Mutational analysis of a nanobody against a CENP-V/GFA domain protein

The target is a CENP-V/GFA domain-containing protein from Rhodosorus marinus, and the sequence used may represent a single domain. The site consists mostly of loops, with contributions from helices and strands. All structures and outcomes here are computed, so each verdict reflects a predicted interface and not an experiment.

Target sequence: MWLECTKEKKANMAQELKNKDGMVIEGSCHCGKVKIKFISYTPCPFNVCHCHTDTKTAGAYTVNIMGVTSSLEVTGKEHLQTYRAVLENPDGTTKLSQHERKFCSHCASYLYAWDERWAAAFYPFYSCIDTPLPAIPTVQQSHMMLESKMDFILVPPGVPSENMFEQFPNRSIAKWHRDHGYFVPDDVPS

Starting binder, a 117-residue nanobody: EVQLVESGGGLVQTGGSLRLSCTASGSDISDLAIGWYRQVPGTQYELVAGINADGKTKYEDSVKGRFTISRDNAKNTLYLQMNSLKPEDTGMYYCAGVPLGYERESWGQGTQVTVSS

This is the structural model for those sequences.
Amino acid sequence: MWLECTKEKKANMAQELKNKDGMVIEGSCHCGKVKIKFISYTPCPFNVCHCHTDTKTAGAYTVNIMGVTSSLEVTGKEHLQTYRAVLENPDGTTKLSQHERKFCSHCASYLYAWDERWAAAFYPFYSCIDTPLPAIPTVQQSHMMLESKMDFILVPPGVPSENMFEQFPNRSIAKWHRDHGYFVPDDVPS
Amino acid sequence: EVQLVESGGGLVQTGGSLRLSCTASGSDISDLAIGWYRQVPGTQYELVAGINADGKTKYEDSVKGRFTISRDNAKNTLYLQMNSLKPEDTGMYYCAGVPLGYERESWGQGTQVTVSS
């Protein structure tokens, strides 16, 4: 009786907001030498990036989610290396990005990005994630950095025009999740 | 699309003050890592002052105690109050920001600050 009452109470709390306790997510590089495990309150892979750096370093486009940096466990750290992109200033000169892209030195698999400016969050690459993530219908997809989209890649029919961006989207990953019924703690960067 | 528009530059004498403004559109300023950069032509862009999404500020050593960065989220506007101006503060001042988790900054067109001796 007590155990059944407790289970019902937890089930009722879970139905108020999605993912209230956070989702435990695991990922790996192709060769298996690097593995990651972390907690995410923002696990939905809705945000498709077509930026030039990602198309050169990861694939024809990328999808990243957001995870809690303090929960990140990495196996095989000796095989992780960092790439920092070359960015242009307004006058055409160059600088190194503050964005740290982590990849496996053996198989070249891109795993996640991290940036000191919002150190409490990190951005796992969808393709390295082994844990099943929430399904995202086409109507909820967001496509960004379309100014550098590869010509042969098509945005799926049914993506709303208000979710298509030449550069950055109009809301954060955390705000998107809150708008879609997910619990996102107040101290997660917006 | 994030757009940034600066204003408030001008000509001022040594010891004077200016207040720069940067109005953001296309995103809430509270979702940006955003700051002020300056350039003297032919030199590198230097961060003058920045404020991240959690409100933590950072200042270049040469401006500490003289410049104050702040933001007004209701007006979607970033400010730089510049006091005790020196000729070496002369340059083009840019507002630049990047949304949380993204990499490439959006830049304003710049506003000229000229400090005469």

Numbering is sequential along each chain and follows no antibody scheme. Mutated residues belong to the binder, and the partners they contact belong to the target. Each trial modifies the best design so far, called the reference, and is compared with it.

1. E103S and E105K replace two acids in CDR3. Glu103 hydrogen-bonds to target Ser97, rests against His99 and forms a salt bridge with Arg101, while Glu105 pairs with Lys95 and Arg117. When the mutations are modeled, the complex is strongly destabilized. No reliable binding geometry emerges, probably because the salt bridges are lost and the new lysine would face positive charges.

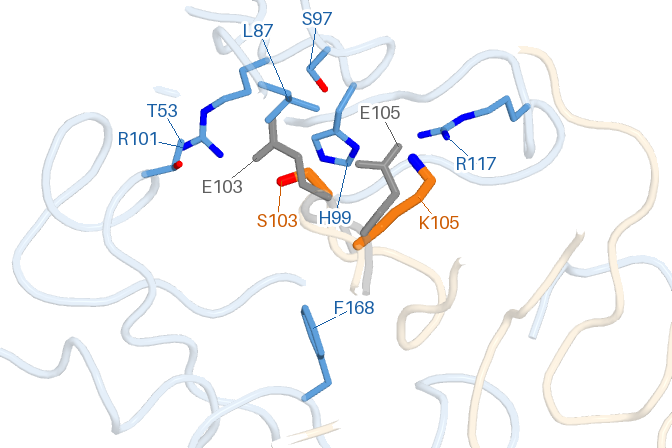
E103S and E105K (old side chains gray, new ones orange) with target Ser97, His99, Arg101 and Arg117 (blue). In every panel, a dashed line is a polar contact in that particular model; the text goes by what most predictions agree on, which may be fewer bonds.

2. G101N accompanies E105K. Gly101 only grazes target His99, Trp118 and Tyr123, whereas Glu105 holds two salt bridges. This variant is predicted to bind far more loosely and cannot be placed with confidence. The charge reversal shared with trial 1 is the likely cause, although it is not isolated.

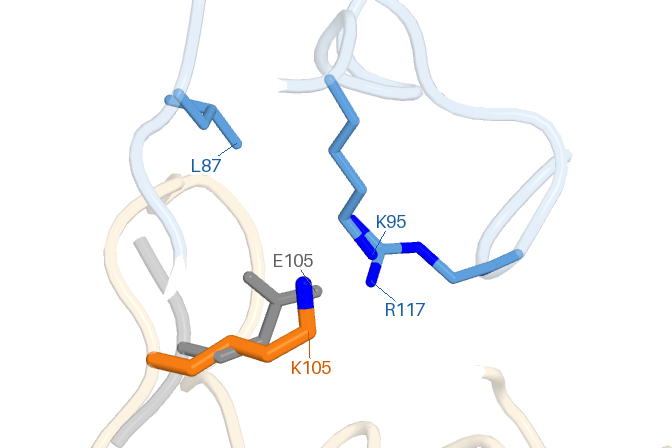
E105K with target Leu87, Lys95 and Arg117.

3. Y102L and E103F alter adjacent CDR3 residues. Tyr102 hydrogen-bonds to target Asn47 and lies against Met144, Phe168 and Pro169, and Glu103 engages Ser97, His99 and Arg101. Grafting both onto the reference greatly loosens its predicted grip. The new contacts are uncertain, but losing an aromatic ring and a salt bridge together could explain the result.

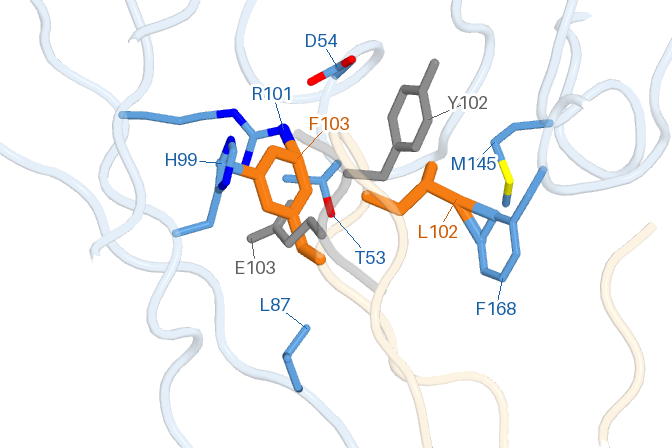
Y102L and E103F with target His99, Arg101, Met145 and Phe168.

4. L100F and G101L add bulk to CDR3, where Leu100 contacts target Trp118, Pro189 and Ser190 and Gly101 makes only glancing contact. Predicted binding moves neither up nor down. Both new side chains meet Tyr123, and Leu101 also reaches Asn64 and Met144. These gains may be offset by the loss of Leu100's contacts and of binder Tyr102's hydrogen bond.

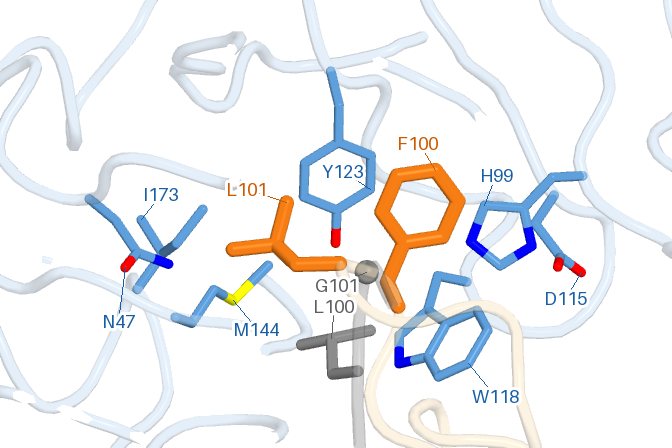
L100F and G101L with target Asn47, Trp118, Tyr123 and Met144.

5. N52F changes a CDR2 residue that brushes target Arg117, and G101N again replaces the lightly engaged glycine. Were the binder to take on both, no change in binding would be expected. Phe52 settles against Glu116 and Arg117 and Asn101 against Tyr123, while binder Glu1 releases Glu166. The apparent tolerance of Asn101 further implicates E105K in trial 2.

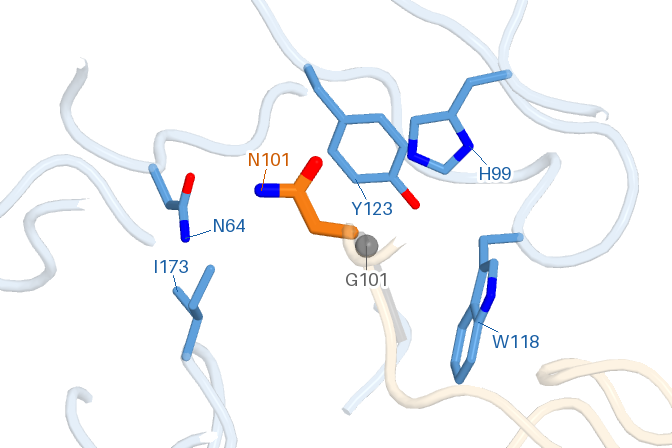
G101N with target His99, Trp118 and Tyr123.

6. Y102N and R104F remove the ring lying against target Met144, Phe168 and Pro169 and the arginine paired with Glu147. In predicted binding, this is a step backward from the reference. Asn102 retains only Phe168, and Phe104 contacts Cys51 and Leu87. A small polar side chain probably covers the hydrophobic patch poorly, although R104F may contribute.

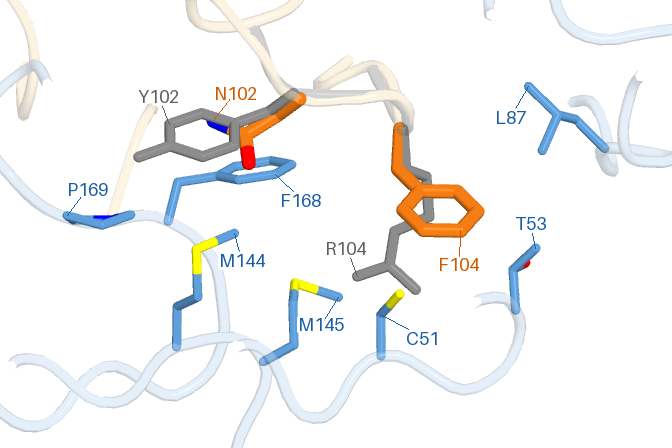
Y102N and R104F with target Cys51, Leu87, Met144 and Phe168.

7. D31N and E103S neutralize two acids. Asp31, in CDR1, scarcely reaches target Ser190, while Glu103 engages Ser97, His99 and Arg101. The modeled complex is destabilized. Asn31 only skims the stretch from Pro169 to Ser172, and Ser103 keeps marginal contact with Ser97 and Arg101. The missing salt bridge and hydrogen bond at position 103 are the likelier cause.

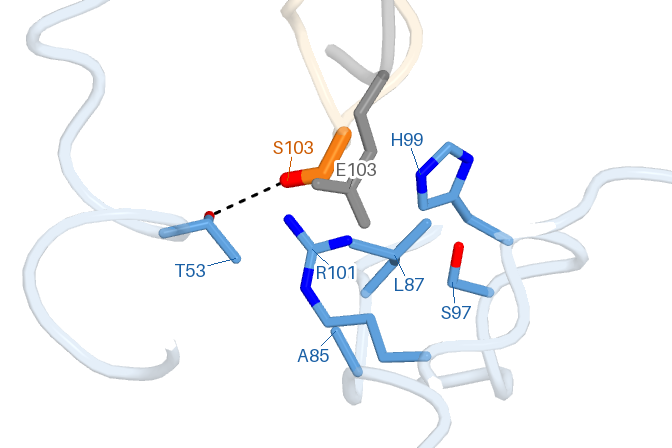
E103S with target Ser97, His99 and Arg101.

8. V98L enlarges a CDR3 residue resting on target Trp118, and R104F removes the salt bridge to Glu147. The variant is predicted to bind much more loosely. No dependable pose is available to explain this. Leucine may crowd Trp118, but its effect cannot be separated from that of R104F.

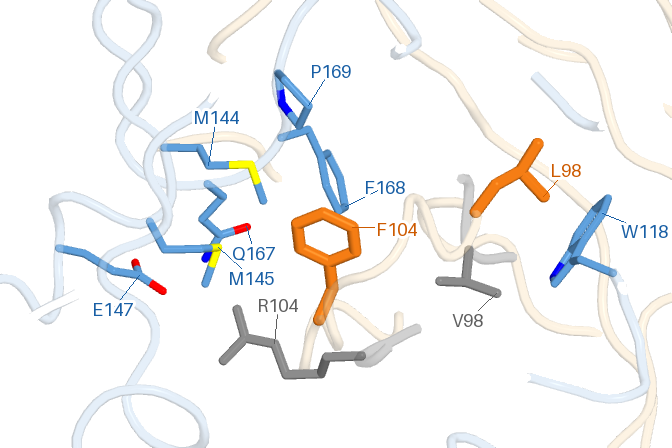
V98L and R104F with target Trp118, Glu147 and Phe168.

9. Y102F removes the hydroxyl from the residue bonded to target Asn47, and E103D shortens the acid that engages Ser97, His99 and Arg101. Grafting them onto the reference leaves its predicted grip unchanged. Phe102 still covers Met144, Phe168 and Pro169, and Asp103 retains His99 and the Arg101 salt bridge. The ring and the charge therefore seem to matter more than the two lost hydrogen bonds.

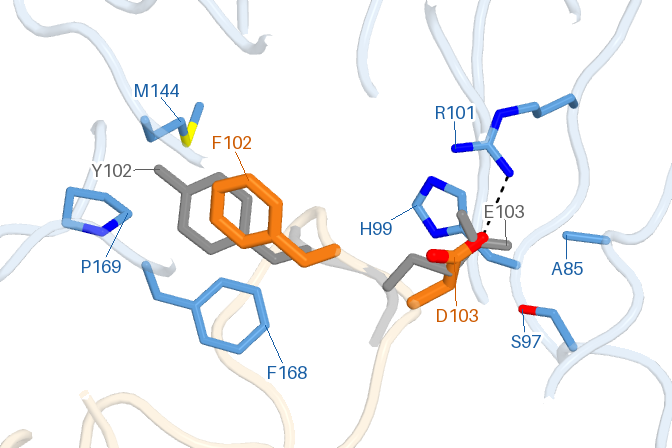
Y102F and E103D with target His99, Arg101, Met144 and Phe168.

10. Y102F and R104Y replace the binder's partners for target Asn47 and Glu147. Computed binding shows no shift in either direction. Phe102 keeps its hydrophobic contacts, while Tyr104 lies against Cys51, Leu87 and Phe168 and hydrogen-bonds to Thr53. Either these contacts compensate for the salt bridge, or that bridge contributes little.

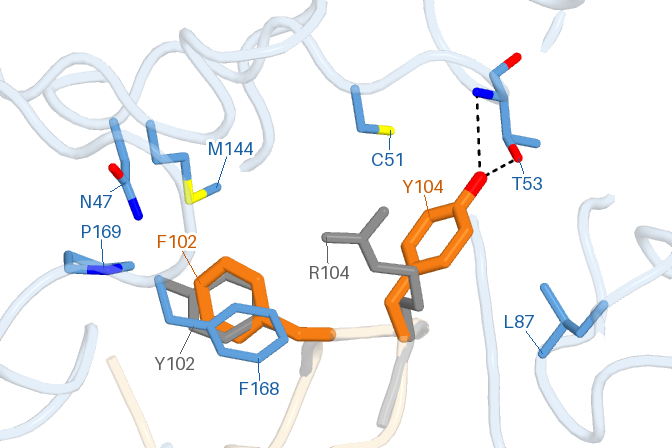
Y102F and R104Y with target Cys51, Thr53, Leu87 and Phe168.

11. P99D and L100H put polar side chains where Pro99 contacts target Phe168 and Leu100 contacts Trp118, Pro189 and Ser190. Were the binder to adopt them, predicted binding would stay about the same. Asp99 makes little contact, but His100 keeps the leucine's partners, adds Met66, and hydrogen-bonds to Tyr123 and the Ser190 backbone. Gains at one position may balance losses at the other.

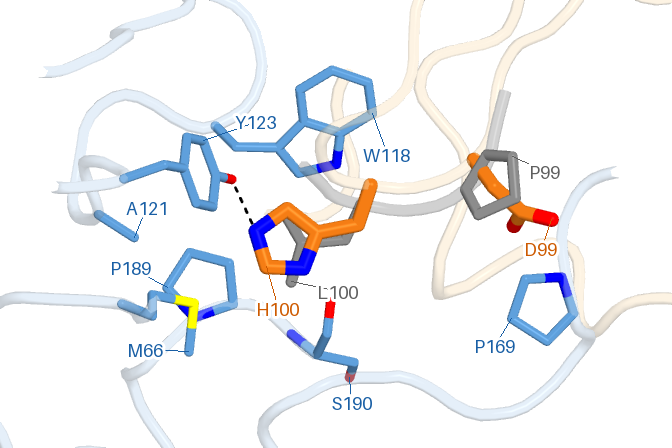
P99D and L100H with target Met66, Trp118, Tyr123 and Ser190.

12. V98R and G101M place long side chains where Val98 meets target Trp118 and Gly101 lies at the edge of contact. In predicted binding, the pair falls behind the reference, which is still the starting design. Arg98 forms a salt bridge with Asp115 but sits close to the positive Arg117. Met101 reaches Tyr123 and Ile173, and binder Tyr102 loses its hydrogen bond. Together with trial 8, this suggests that position 98 accommodates larger residues poorly, perhaps compounded here by repulsion.

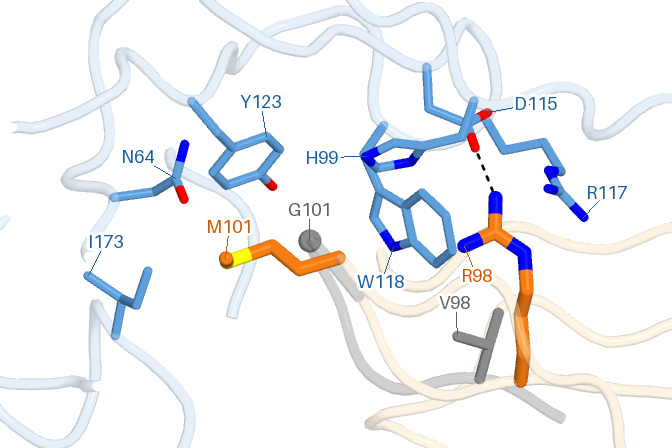
V98R and G101M with target Asp115, Arg117, Trp118 and Tyr123.

13. D31F and E105V substitute hydrophobic residues for an acid grazing target Ser190 and another paired with Lys95 and Arg117. When they are modeled, the complex is destabilized. Phe31 gains Arg171, but Val105 has no stable partner, and binder Ala33 loses contact with Arg117. Removing the negative charge at position 105 thus appears costly even without reversing it.

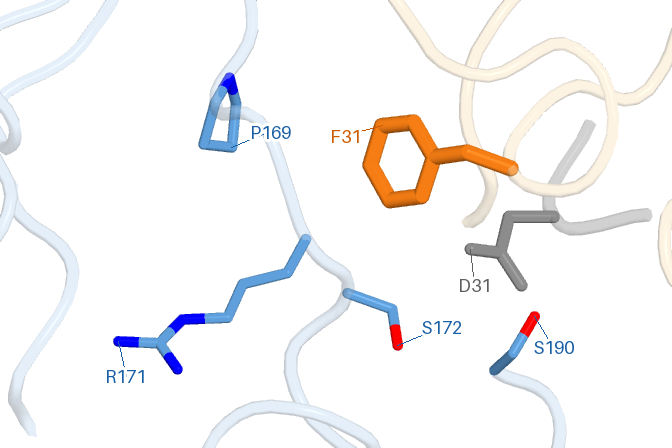
D31F with target Arg171, Ser172 and Ser190.

14. N52Y and D54E modify CDR2, where Asn52 brushes target Arg117 and Asp54 has no persistent contact. The variant is predicted to bind more tightly and becomes the reference. Tyr52 lies against Glu116 and Arg117, and Glu54 just reaches Asp187 and Pro189. Aromatic packing plausibly helps, but Phe52 has the same partners in trial 5 without a net gain, so contacts do not fully explain the difference.

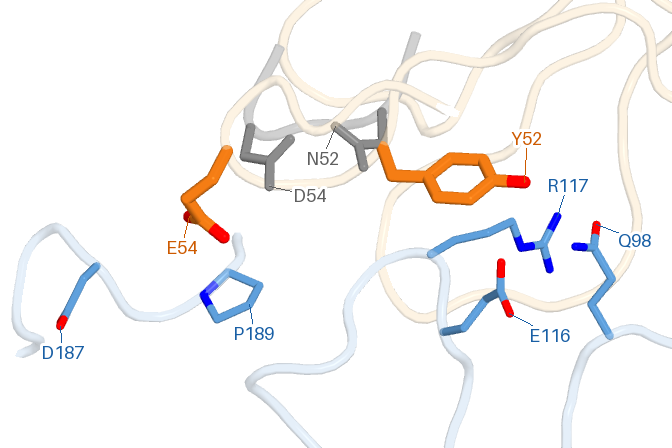
N52Y and D54E with target Glu116, Arg117, Asp187 and Pro189.

15. S30D and L100E introduce two acids. In the new reference, Ser30 of CDR1 has no stable partner and Leu100 rests on target Trp118. Grafting on the pair improves the predicted grip, and both are carried forward. Asp30 only grazes Ser190. Glu100 contacts Trp118, Tyr123, Ile173 and Pro189, with hydrogen bonds to Tyr123 and the backbone of Ile173 and Ala174. Those two residues lie at the start of a helix, where free amide groups suit a carboxylate, which may explain the gain. Binder Val2, Gly26 and Ser27 also newly engage target Asn170.

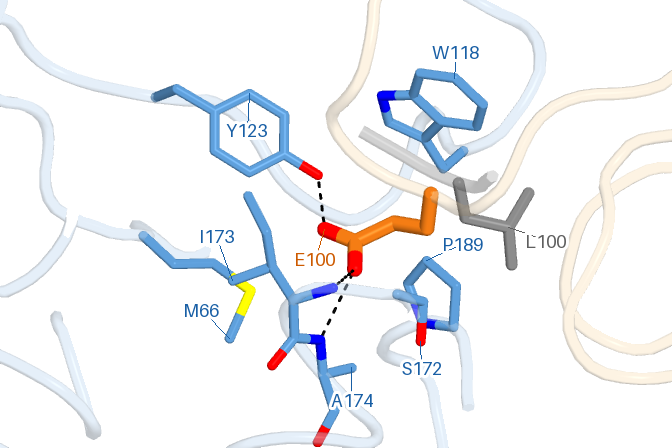
L100E with target Trp118, Tyr123, Ile173 and Ala174.

16. E54M and T57L make CDR2 more hydrophobic. Glu54 lies at the margin of target Asp187, and Thr57 makes no lasting contact. In predicted binding, the pair improves on the reference and is retained. Met54 rests against Asp186, Leu57 stays off the interface, and binder Glu100 loses its Tyr123 contacts. Removing a negative charge beside two target aspartates probably helps, although an indirect effect of Leu57 is possible.

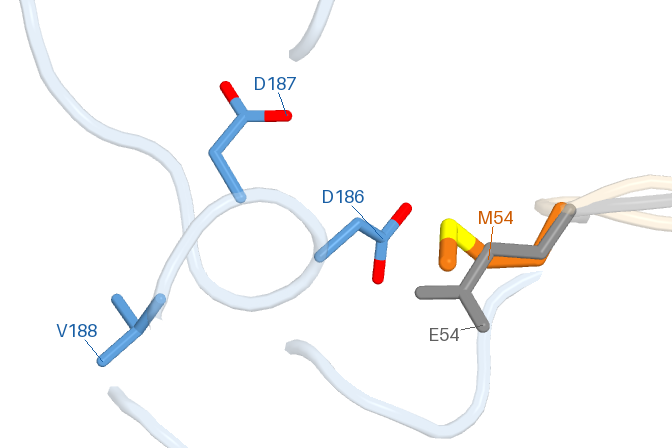
E54M with target Asp186, Asp187 and Val188.

The best design comes from trial 16 and carries S30D, N52Y, D54M, T57L and L100E relative to the start. It is predicted to bind far better than the starting nanobody, with a confidently modeled interface.

Final sequence: EVQLVESGGGLVQTGGSLRLSCTASGSDIDDLAIGWYRQVPGTQYELVAGIYAMGKLKYEDSVKGRFTISRDNAKNTLYLQMNSLKPEDTGMYYCAGVPEGYERESWGQGTQVTVSS

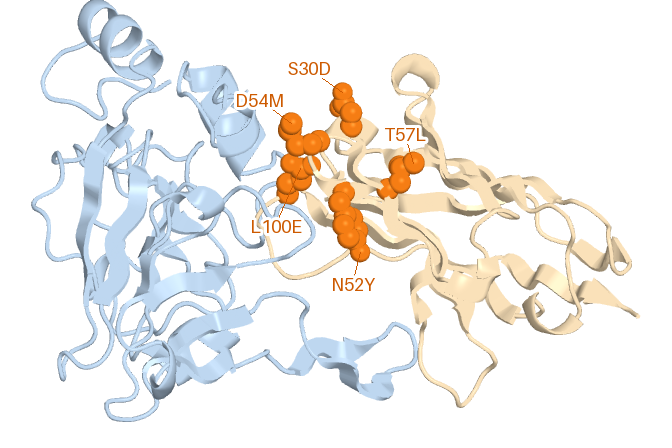
The final complex, with the target pale blue, the binder pale orange and side chains that differ from the start as orange spheres.

The predictions favor a binder anchored by CDR3, although paired mutations make each positional preference an inference. Position 105 calls for glutamate between target Lys95 and Arg117, and position 103 for glutamate or aspartate facing Arg101. Position 102 calls for tyrosine or phenylalanine over Met144, Phe168 and Pro169. Valine suits position 98 against Trp118, and glutamate suits position 100 beside Ile173, despite the nearby charge of target Asp186. Positions 99 and 101 appear more permissive, and position 104 accepts arginine or tyrosine.

In CDR2, the favored combination has tyrosine at position 52 against target Glu116 and Arg117, and uncharged methionine at position 54 beside Asp186. The binder's framework residues Gln39, Tyr45 and Trp107, which are not varied, hold the target loop from Asn89 to Asp91. The predictions argue against neutralizing position 103 or 105, placing a positive charge at 105, removing the ring at 102 and enlarging 98. Phenylalanine at 104 also warrants caution, as it occurs only in designs predicted to bind more weakly.